Fitting a minibinder to a LysR substrate-binding domain

The surface our binder covers runs from a largely hydrophobic helix near the target's C terminus, across the edge of a beta sheet, to a more polar helix. The target is a LysR family substrate-binding domain-containing protein from Streptomyces, and the binder has 82 residues. All the structures and binding effects here are predicted by computation, and none has been measured.

The target sequence is: MDVAYVRRPVQEDGLELRPLYREPRVAMLPDGHRLAGKQEVSLADLDGETWLHYADPRPGDLPIRTIEEKFECVAAGTAITLVPRSVAEQYSRPDISYVPVTDAEPDQVLLAWAAGRPSPLITAFVDAAQSLG

The starting binder is: DLNGPFTVYIFINGYKILLGRTPRFVDGKLYTHFLLAFENKKGKYVFAEILYDKKKKIFFHRKTGEKFKTLEEAIKDVVKRN

Modelled complex:
């Protein structure tokens, strides 16, 4: 019976969830994009872009399954996406630029475990994680 | 997931430790954040945070700032002190 870090959206059936923290999302753009190099943009500045969607794909969206495929699609200039700021800071490529998006919904990180009788160690871990802000 | 968060049970010096790892900003700087929990010999649960600075390749206890070359050394110090 393990505990895991998860990000919304998450299938909640059978799980206990405890929020931990939020972080901003940033736009992930090809390096030559017209907005590359801006200090920040709004979602409206991104109107008309082709988006990567894998939770709710739209006609013409690419079916992306891995983070590596996401990077390759954006680097090729075929789509853009939003990623958590921590992803942007962990993964640097010369063919990709990141720009803060002022009105993007923050990414939310939670702890999740199977509903029922968690071990006392799991309960202690979750309580500690929530108390350390 | 290339550097995604995870949890694991590890065993160090006879203690079963629940370890969580996630990237996390602390005072505006990104670290690899480790949260650990275990039950000590007195039956009390002990918690600690260890941060890893990837650029400097140094682990340190968030509370005290004490530095270690490896995660295992940092965890063993928590175990020894508690």
């Amino acid at each position: 019976m393990d505990v895991a870090y998860v990000r919304r959206p998450v299938q909640e059936d059978g799980l206990e969830l405890r929020p931990l923290y939020r972080e901003p999302r940033v736009a992930m753009l090809p390096d030559g994009h017209r907005l590359a190099g801006k200090q920040e943009v709004s979602l409206a500045d991104l109107d008309g872009e082709t988006w990567l969607h894998y939770a709710d794909p739209r006609p013409g969206d690419l079916p992306i399954r891995t983070i590596e495929e996401k990077f390759e699609c954006v680097a090729a200039g075929t789509a853009i996406t939003l990623v958590p700021r921590s992803v942007a800071e962990q993964y640097s490529r010369p063919d990709i630029s990141y720009v803060p998006v002022t009105d993007a919904e923050p990414d939310q990180v939670l702890l999740a475990w199977a509903a029922g009788r968690p071990s006392p160690l799991i309960t202690a871990f979750v309580d500690a994680a929530q108390s350390l802000g | 997931d290339l550097n995604g968060p995870f949890t694991v049970y590890i065993f160090i010096n006879g203690y079963k430790i629940l370890l969580g790892r996630t990237p996390r900003f602390v005072d505006g700087k990104l670290y690899t954040h480790f949260l650990l929990a275990f039950e000590n010999k007195k039956g009390k649960y002990v918690f600690a945070e260890i941060l890893y600075d990837k650029k400097k390749k140094i682990f340190f206890h968030r509370k005290t700032g004490e530095k270690f070359k490896t995660l295992e050394e940092a965890i063993k110090d928590v175990v020894k002190r508690n």

At the outset, binder residues Y9, L18, L35, A37, Y45, F47 and E49 lie along the target helix from P120 to L132. Binder P5, T7 and T22 meet target Y5 in the sheet, while binder F25 and L30 rest on the helix carrying target S86 and E89. Each variant adds one mutation to the incumbent, meaning the best design so far, and is compared with it.

We begin with F38L, which is predicted to be tolerated, with no real gain. This phenylalanine on the binder's third strand only grazes target L121, and leucine does the same. The ring seems to offer the target little, and the starting design remains the incumbent.

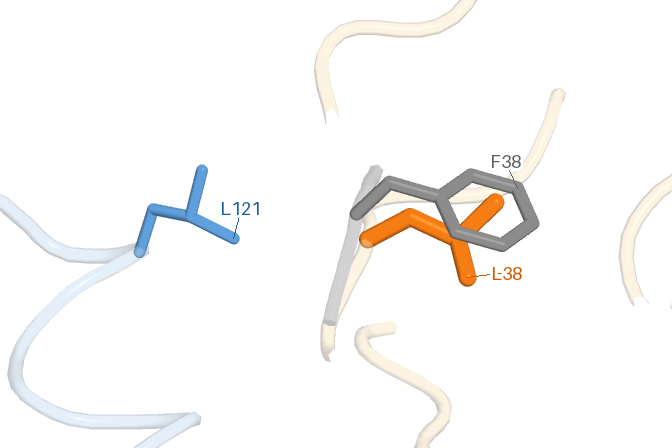
F38L is shown near target L121, with the old side chain in gray, the new one in orange and the target in blue. In every panel, a dashed line is a polar contact in that particular model; the description keeps to bonds found in a majority of the models.

With R21W, the modelled interface deteriorates sharply. The arginine, on the binder's second strand, has only marginal contact with target Y5, yet the tryptophan variant cannot be placed on the target with confidence. A bulky, rigid ring may be hard to accommodate, but the contacts do not explain so large a loss.

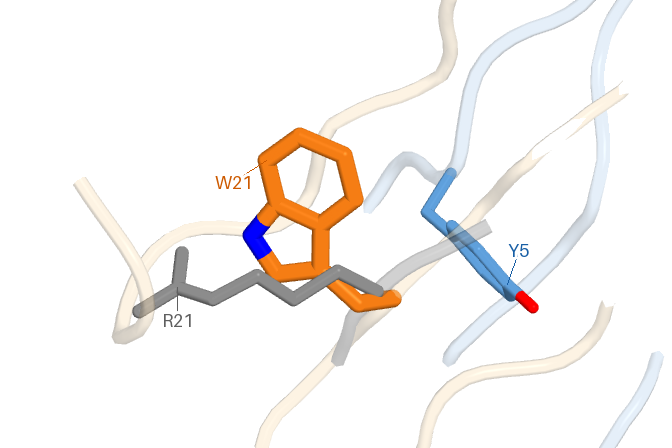
R21W is shown with target Y5.

F6I leaves predicted binding essentially unchanged. On the binder's first strand, phenylalanine and isoleucine alike only skim target Y5, so we have exchanged hydrophobic side chains at a position the target hardly uses. The mutation is not kept.

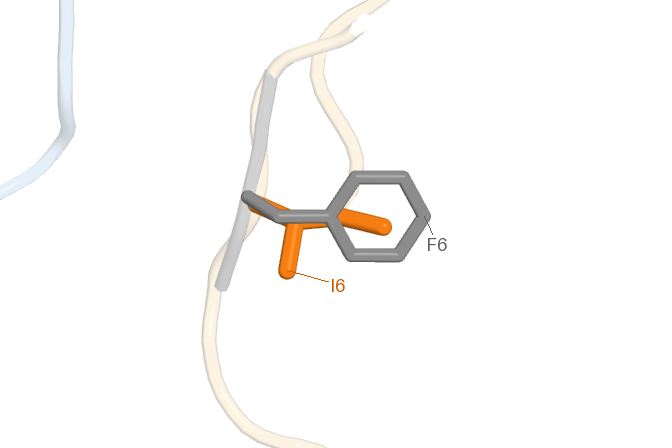
F6I is shown with no target residue close enough to be drawn.

Next door, T7F is predicted to weaken binding greatly. The binder's threonine hydrogen-bonds to the backbone of target V3 and sits against V3 and Y5. Phenylalanine keeps those neighbors and reaches target A4, L111 and F125 too, but it has no hydroxyl for the bond. Target A129 also trades binder L35 for F47. The lost bond and the added bulk probably outweigh the wider contact.

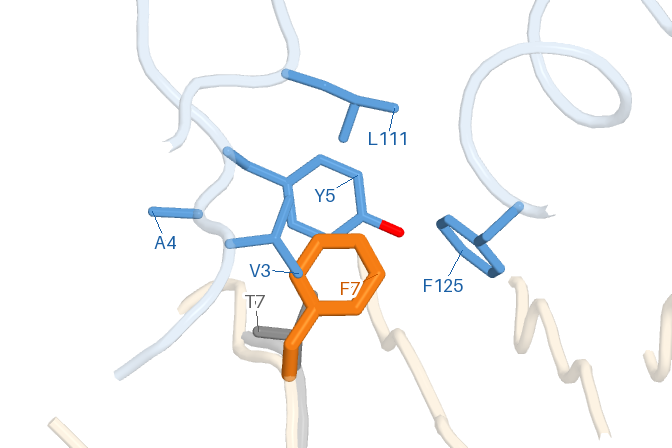
T7F is shown among target V3, A4, Y5, L111 and F125.

For P23I, the predicted effect is neutral. Like the proline, isoleucine on the binder's second strand leans on target Q90. The backbone hydrogen bond from this position to target Y21 disappears, as does the bond from binder T22 to Y21, apparently at little net cost. We keep the proline.

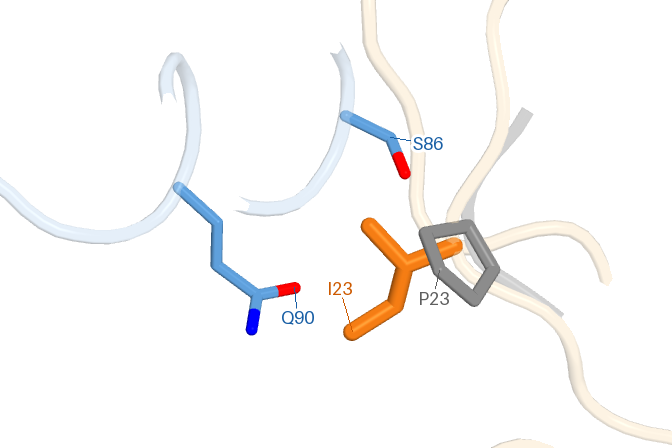
P23I is shown with target S86 and Q90.

A37V is predicted to strengthen binding. Alanine on the binder's third strand touches only target F125, whereas valine also reaches L121 and A124. Its extra methyl groups plausibly fill space against this hydrophobic helix, and its branched shape suits a strand.

Elsewhere, binder T7 gains target F125, binder K16 gains L121, and binder N3 picks up a hydrogen bond to Y91. Binder T22 and P23 give up their bonds to target Y21, and P23 leaves Q90. The A37V design becomes the incumbent.

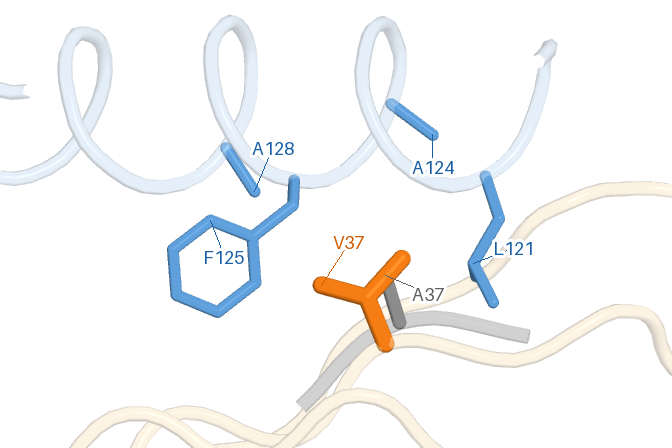
A37V is shown facing target L121, A124, F125 and A128.

K16R makes no appreciable difference to the modelled interface. Lysine on the binder's second strand lies against target L121, while arginine keeps the positive charge and only brushes that leucine. Close contact from this position appears to be optional, and lysine stays.

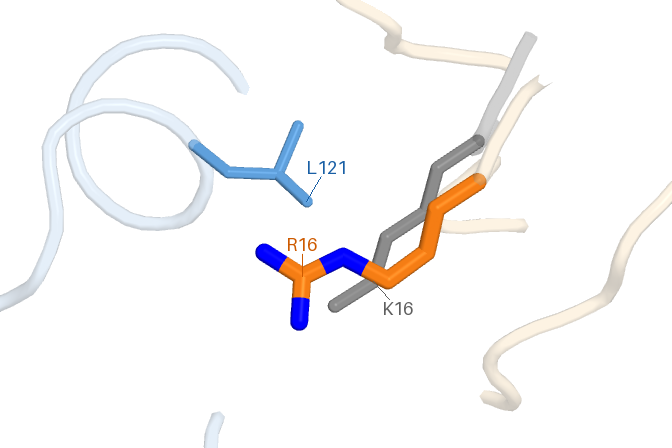
K16R is shown beside target L121.

N3D is predicted to be tolerated without improving on the incumbent. In the binder's N-terminal loop, aspartate retains the asparagine's hydrogen bond to target Y91 and also settles against that tyrosine. Both side chains can accept a hydrogen bond, which may be why the added charge matters so little.

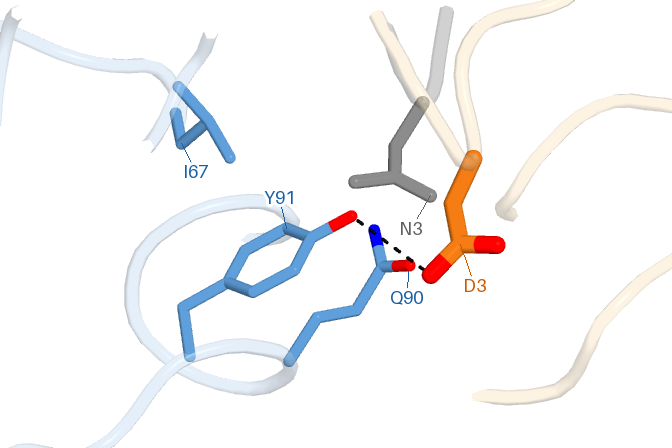
N3D is shown with target I67, Q90 and Y91.

Reversing a charge with K16E has a neutral predicted effect. Glutamate rests on target L121 as lysine does, which suggests that the leucine meets the carbon stem and is indifferent to the charged tip. Binder T22 and P23 recover their hydrogen bonds to target Y21, but the incumbent holds.

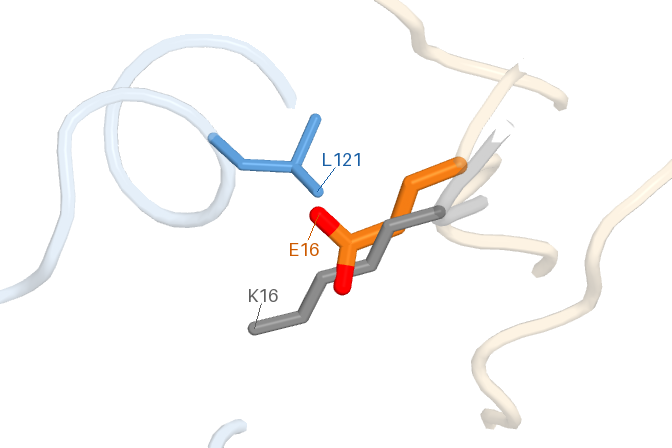
K16E is shown beside target L121.

With K54E, predicted binding stays about level. This lysine, in a binder loop, is only just in contact with target Q90, and glutamate has no lasting partner on the target. The position seems too peripheral for its charge to count, so we leave it alone.

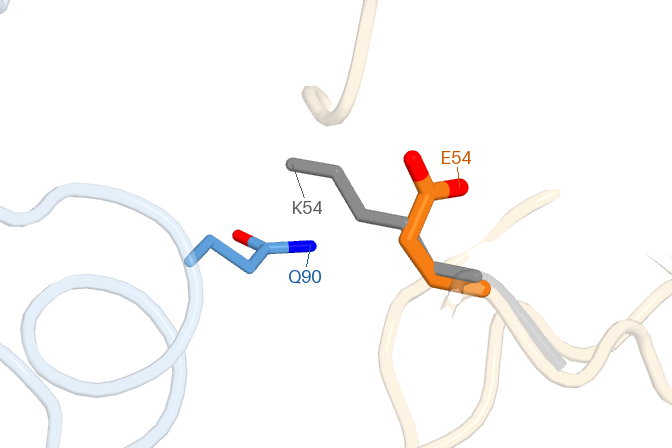
K54E is shown with target Q90.

Y45E is predicted to be damaging. Tyrosine on the binder's fourth strand covers target P120, L121 and A124, and glutamate keeps only A124. A charged group is probably a poor replacement for a broad ring over this nonpolar helix end. The hydrogen bonds to target Y21 return and binder N3 loses its bond to target Y91, and the variant is set aside.

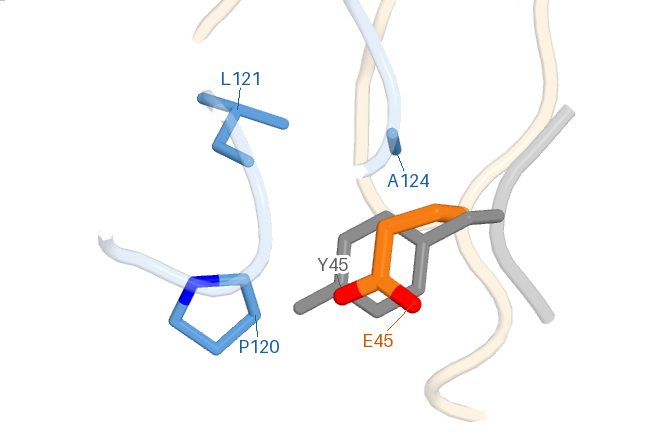
Y45E is shown against target P120, L121 and A124.

The predicted effect of F25Q is negative. Phenylalanine on the binder's second strand spreads across target R85, S86 and E89. Glutamine gives up that packing for a hydrogen bond to E89. Although these target residues are polar, their side chains contain carbon that a ring can cover, and an exposed hydrogen bond, competing with water, is likely worth less.

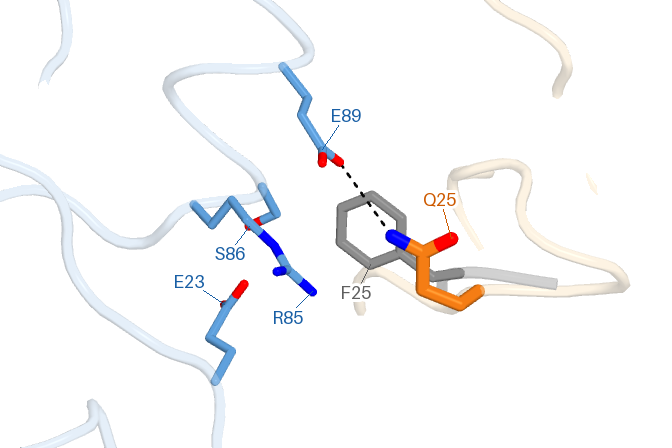
F25Q is shown with target E23, R85, S86 and E89.

L2F leaves the modelled interface about as good as before. Leucine in the binder's N-terminal loop touches target I67, while phenylalanine finds no stable contact. That loss carries no clear penalty, suggesting that the tip of the chain contributes little. The incumbent keeps its leucine.

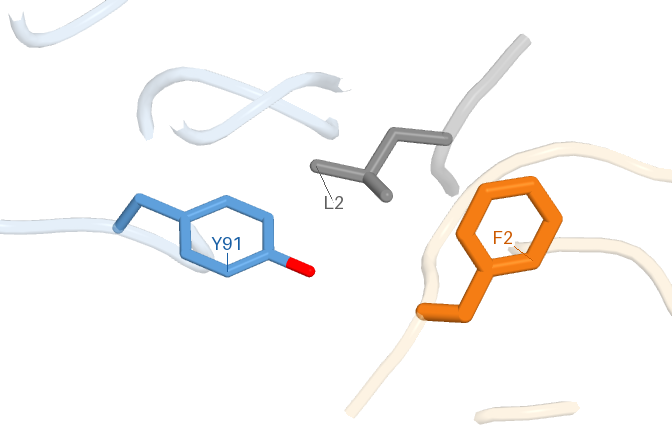
L2F is shown near target Y91, with the old binder superimposed on the new pose.

F38I is predicted to be tolerated, though it brings no advantage. Isoleucine loses even the faint contact that the binder's phenylalanine makes with target L121. The bonds to target Y21 reappear, while binder N3 loses its bond to Y91 and binder T7 leaves F125. As with leucine at this position, the target seems largely indifferent.

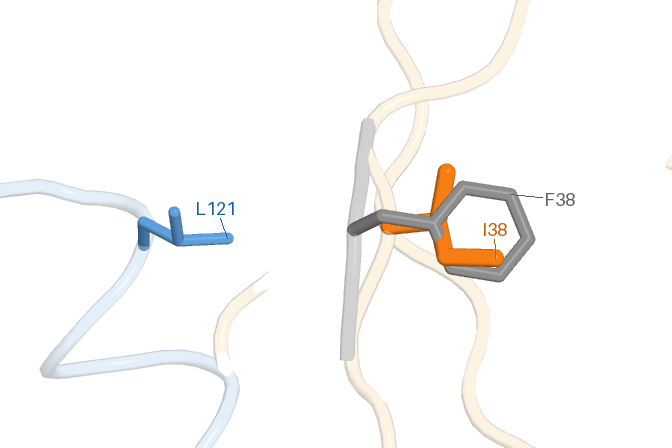
F38I is shown near target L121.

With L35A, the modelled interface deteriorates. Leucine on the binder's third strand spans target F125, A128, A129 and L132, but alanine reaches only F125, presumably leaving a gap along the helix. Binder T7 and K16 also lose their contacts with this helix, and binder N3 its bond to target Y91. The bonds to target Y21 return without rescuing the variant.

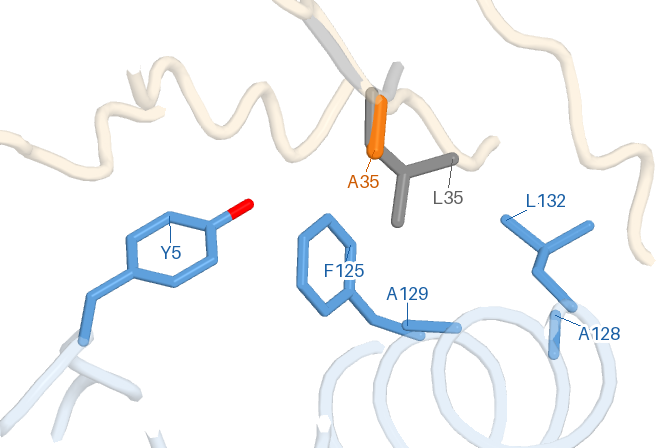
L35A is shown with target Y5, F125, A128, A129 and L132.

T22I is predicted to be advantageous. In the incumbent, this threonine on the binder's second strand touches target Y5 and Y21 without hydrogen-bonding to either. Isoleucine touches just Y5, while binder R24 takes up Y21 and binder P23 moves from target S86 to Q90. Binder N3 loses its bond to target Y91, and binder T7 its contact with F125.

The contacts alone do not explain the gain. One reasonable inference is that a fully nonpolar branched side chain suits the ring of target Y5 better than an unpaired hydroxyl does. The incumbent now carries A37V+T22I.

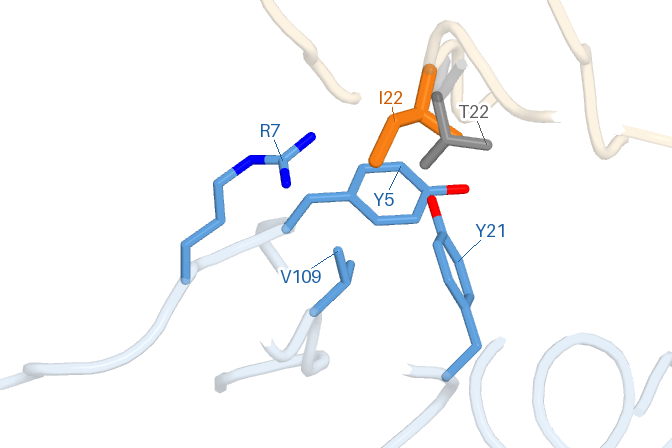
T22I is shown with target Y5, R7, Y21 and V109.

P23N leaves predicted binding where it was. The binder's proline rests against target Q90, and asparagine hydrogen-bonds to it instead. Together with the earlier isoleucine, this suggests that polar and nonpolar side chains serve about equally here. Proline stays.

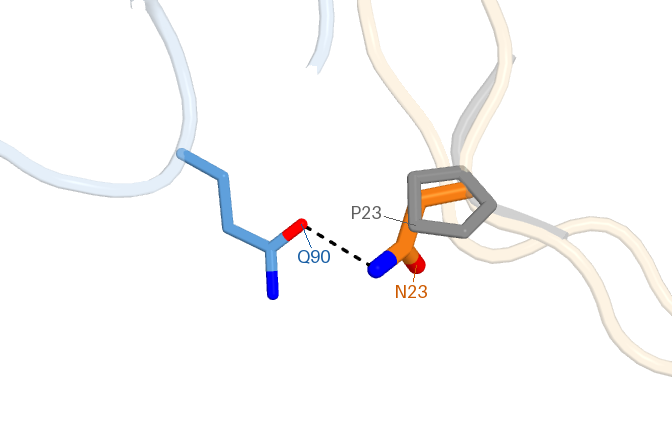
P23N is shown beside target Q90.

For Y45F, the modelled interface neither improves nor deteriorates appreciably. Phenylalanine covers target P120, L121 and A124 just as the binder's tyrosine does. Set beside the glutamate result, this points to the ring as the useful part and the hydroxyl as dispensable. The incumbent is unchanged.

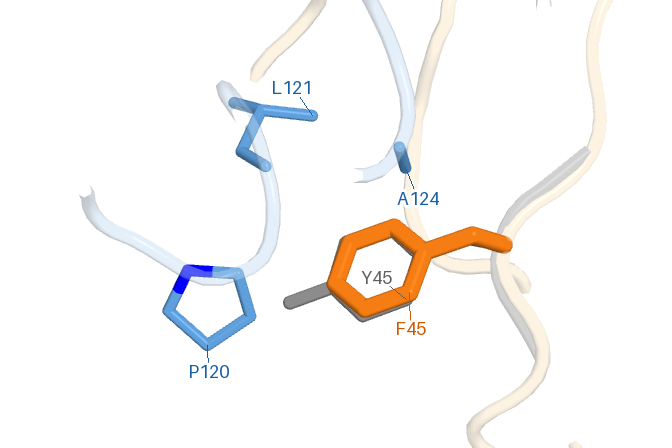
Y45F is shown against target P120, L121 and A124.

K16G is predicted to weaken binding. Without a side chain, this binder position loses target L121, and binder V37 loses it too, although binder I22 gains target V109. Since arginine was tolerated with only slight contact, the missing touch is unlikely to be the whole reason. Glycine may also loosen the strand and disturb its neighbors, so lysine is retained.

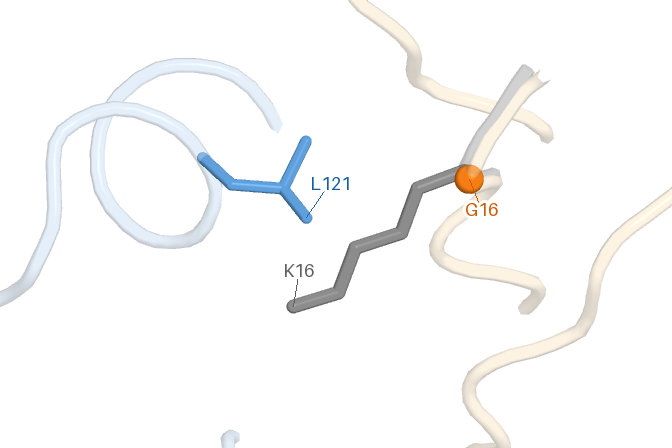
K16G is shown near target L121.

The best design overall is A37V+T22I, whose interface is confidently modelled and whose predicted binding is far better than that of the starting design.

Its sequence is: DLNGPFTVYIFINGYKILLGRIPRFVDGKLYTHFLLVFENKKGKYVFAEILYDKKKKIFFHRKTGEKFKTLEEAIKDVVKRN

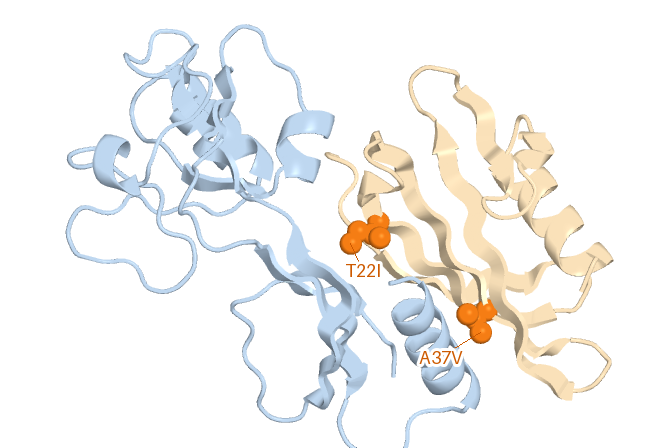
The final complex is shown with the target in pale blue, the binder in pale orange and the side chains that differ from the start as orange spheres.

So what does this target want from a binder? The predictions favor close hydrophobic coverage of the target helix from P120 to L132, with valine at binder position 37, leucine at 35 and an aromatic ring at 45. Binder L18 and F47 also lie on this helix, though they were never varied. Over the sheet, the predictions favor isoleucine at binder position 22, against target Y5, and a small hydrogen-bonding threonine at 7, beside target V3. On the polar helix, they favor phenylalanine at binder position 25, across target R85, S86 and E89.

Binder positions 2, 3, 6, 23, 38 and 54 accept the replacements tried, and 16 accepts a long side chain of either charge. The changes predicted to hurt are large rings at binder positions 7 and 21, alanine at 35, glycine at 16, and polar replacements for the rings at 25 and 45. Hydrogen bonds to target Y21 and Y91 come and go without tracking the outcome, so the predictions favor fitting nonpolar side chains to the surface over collecting those bonds at its rim.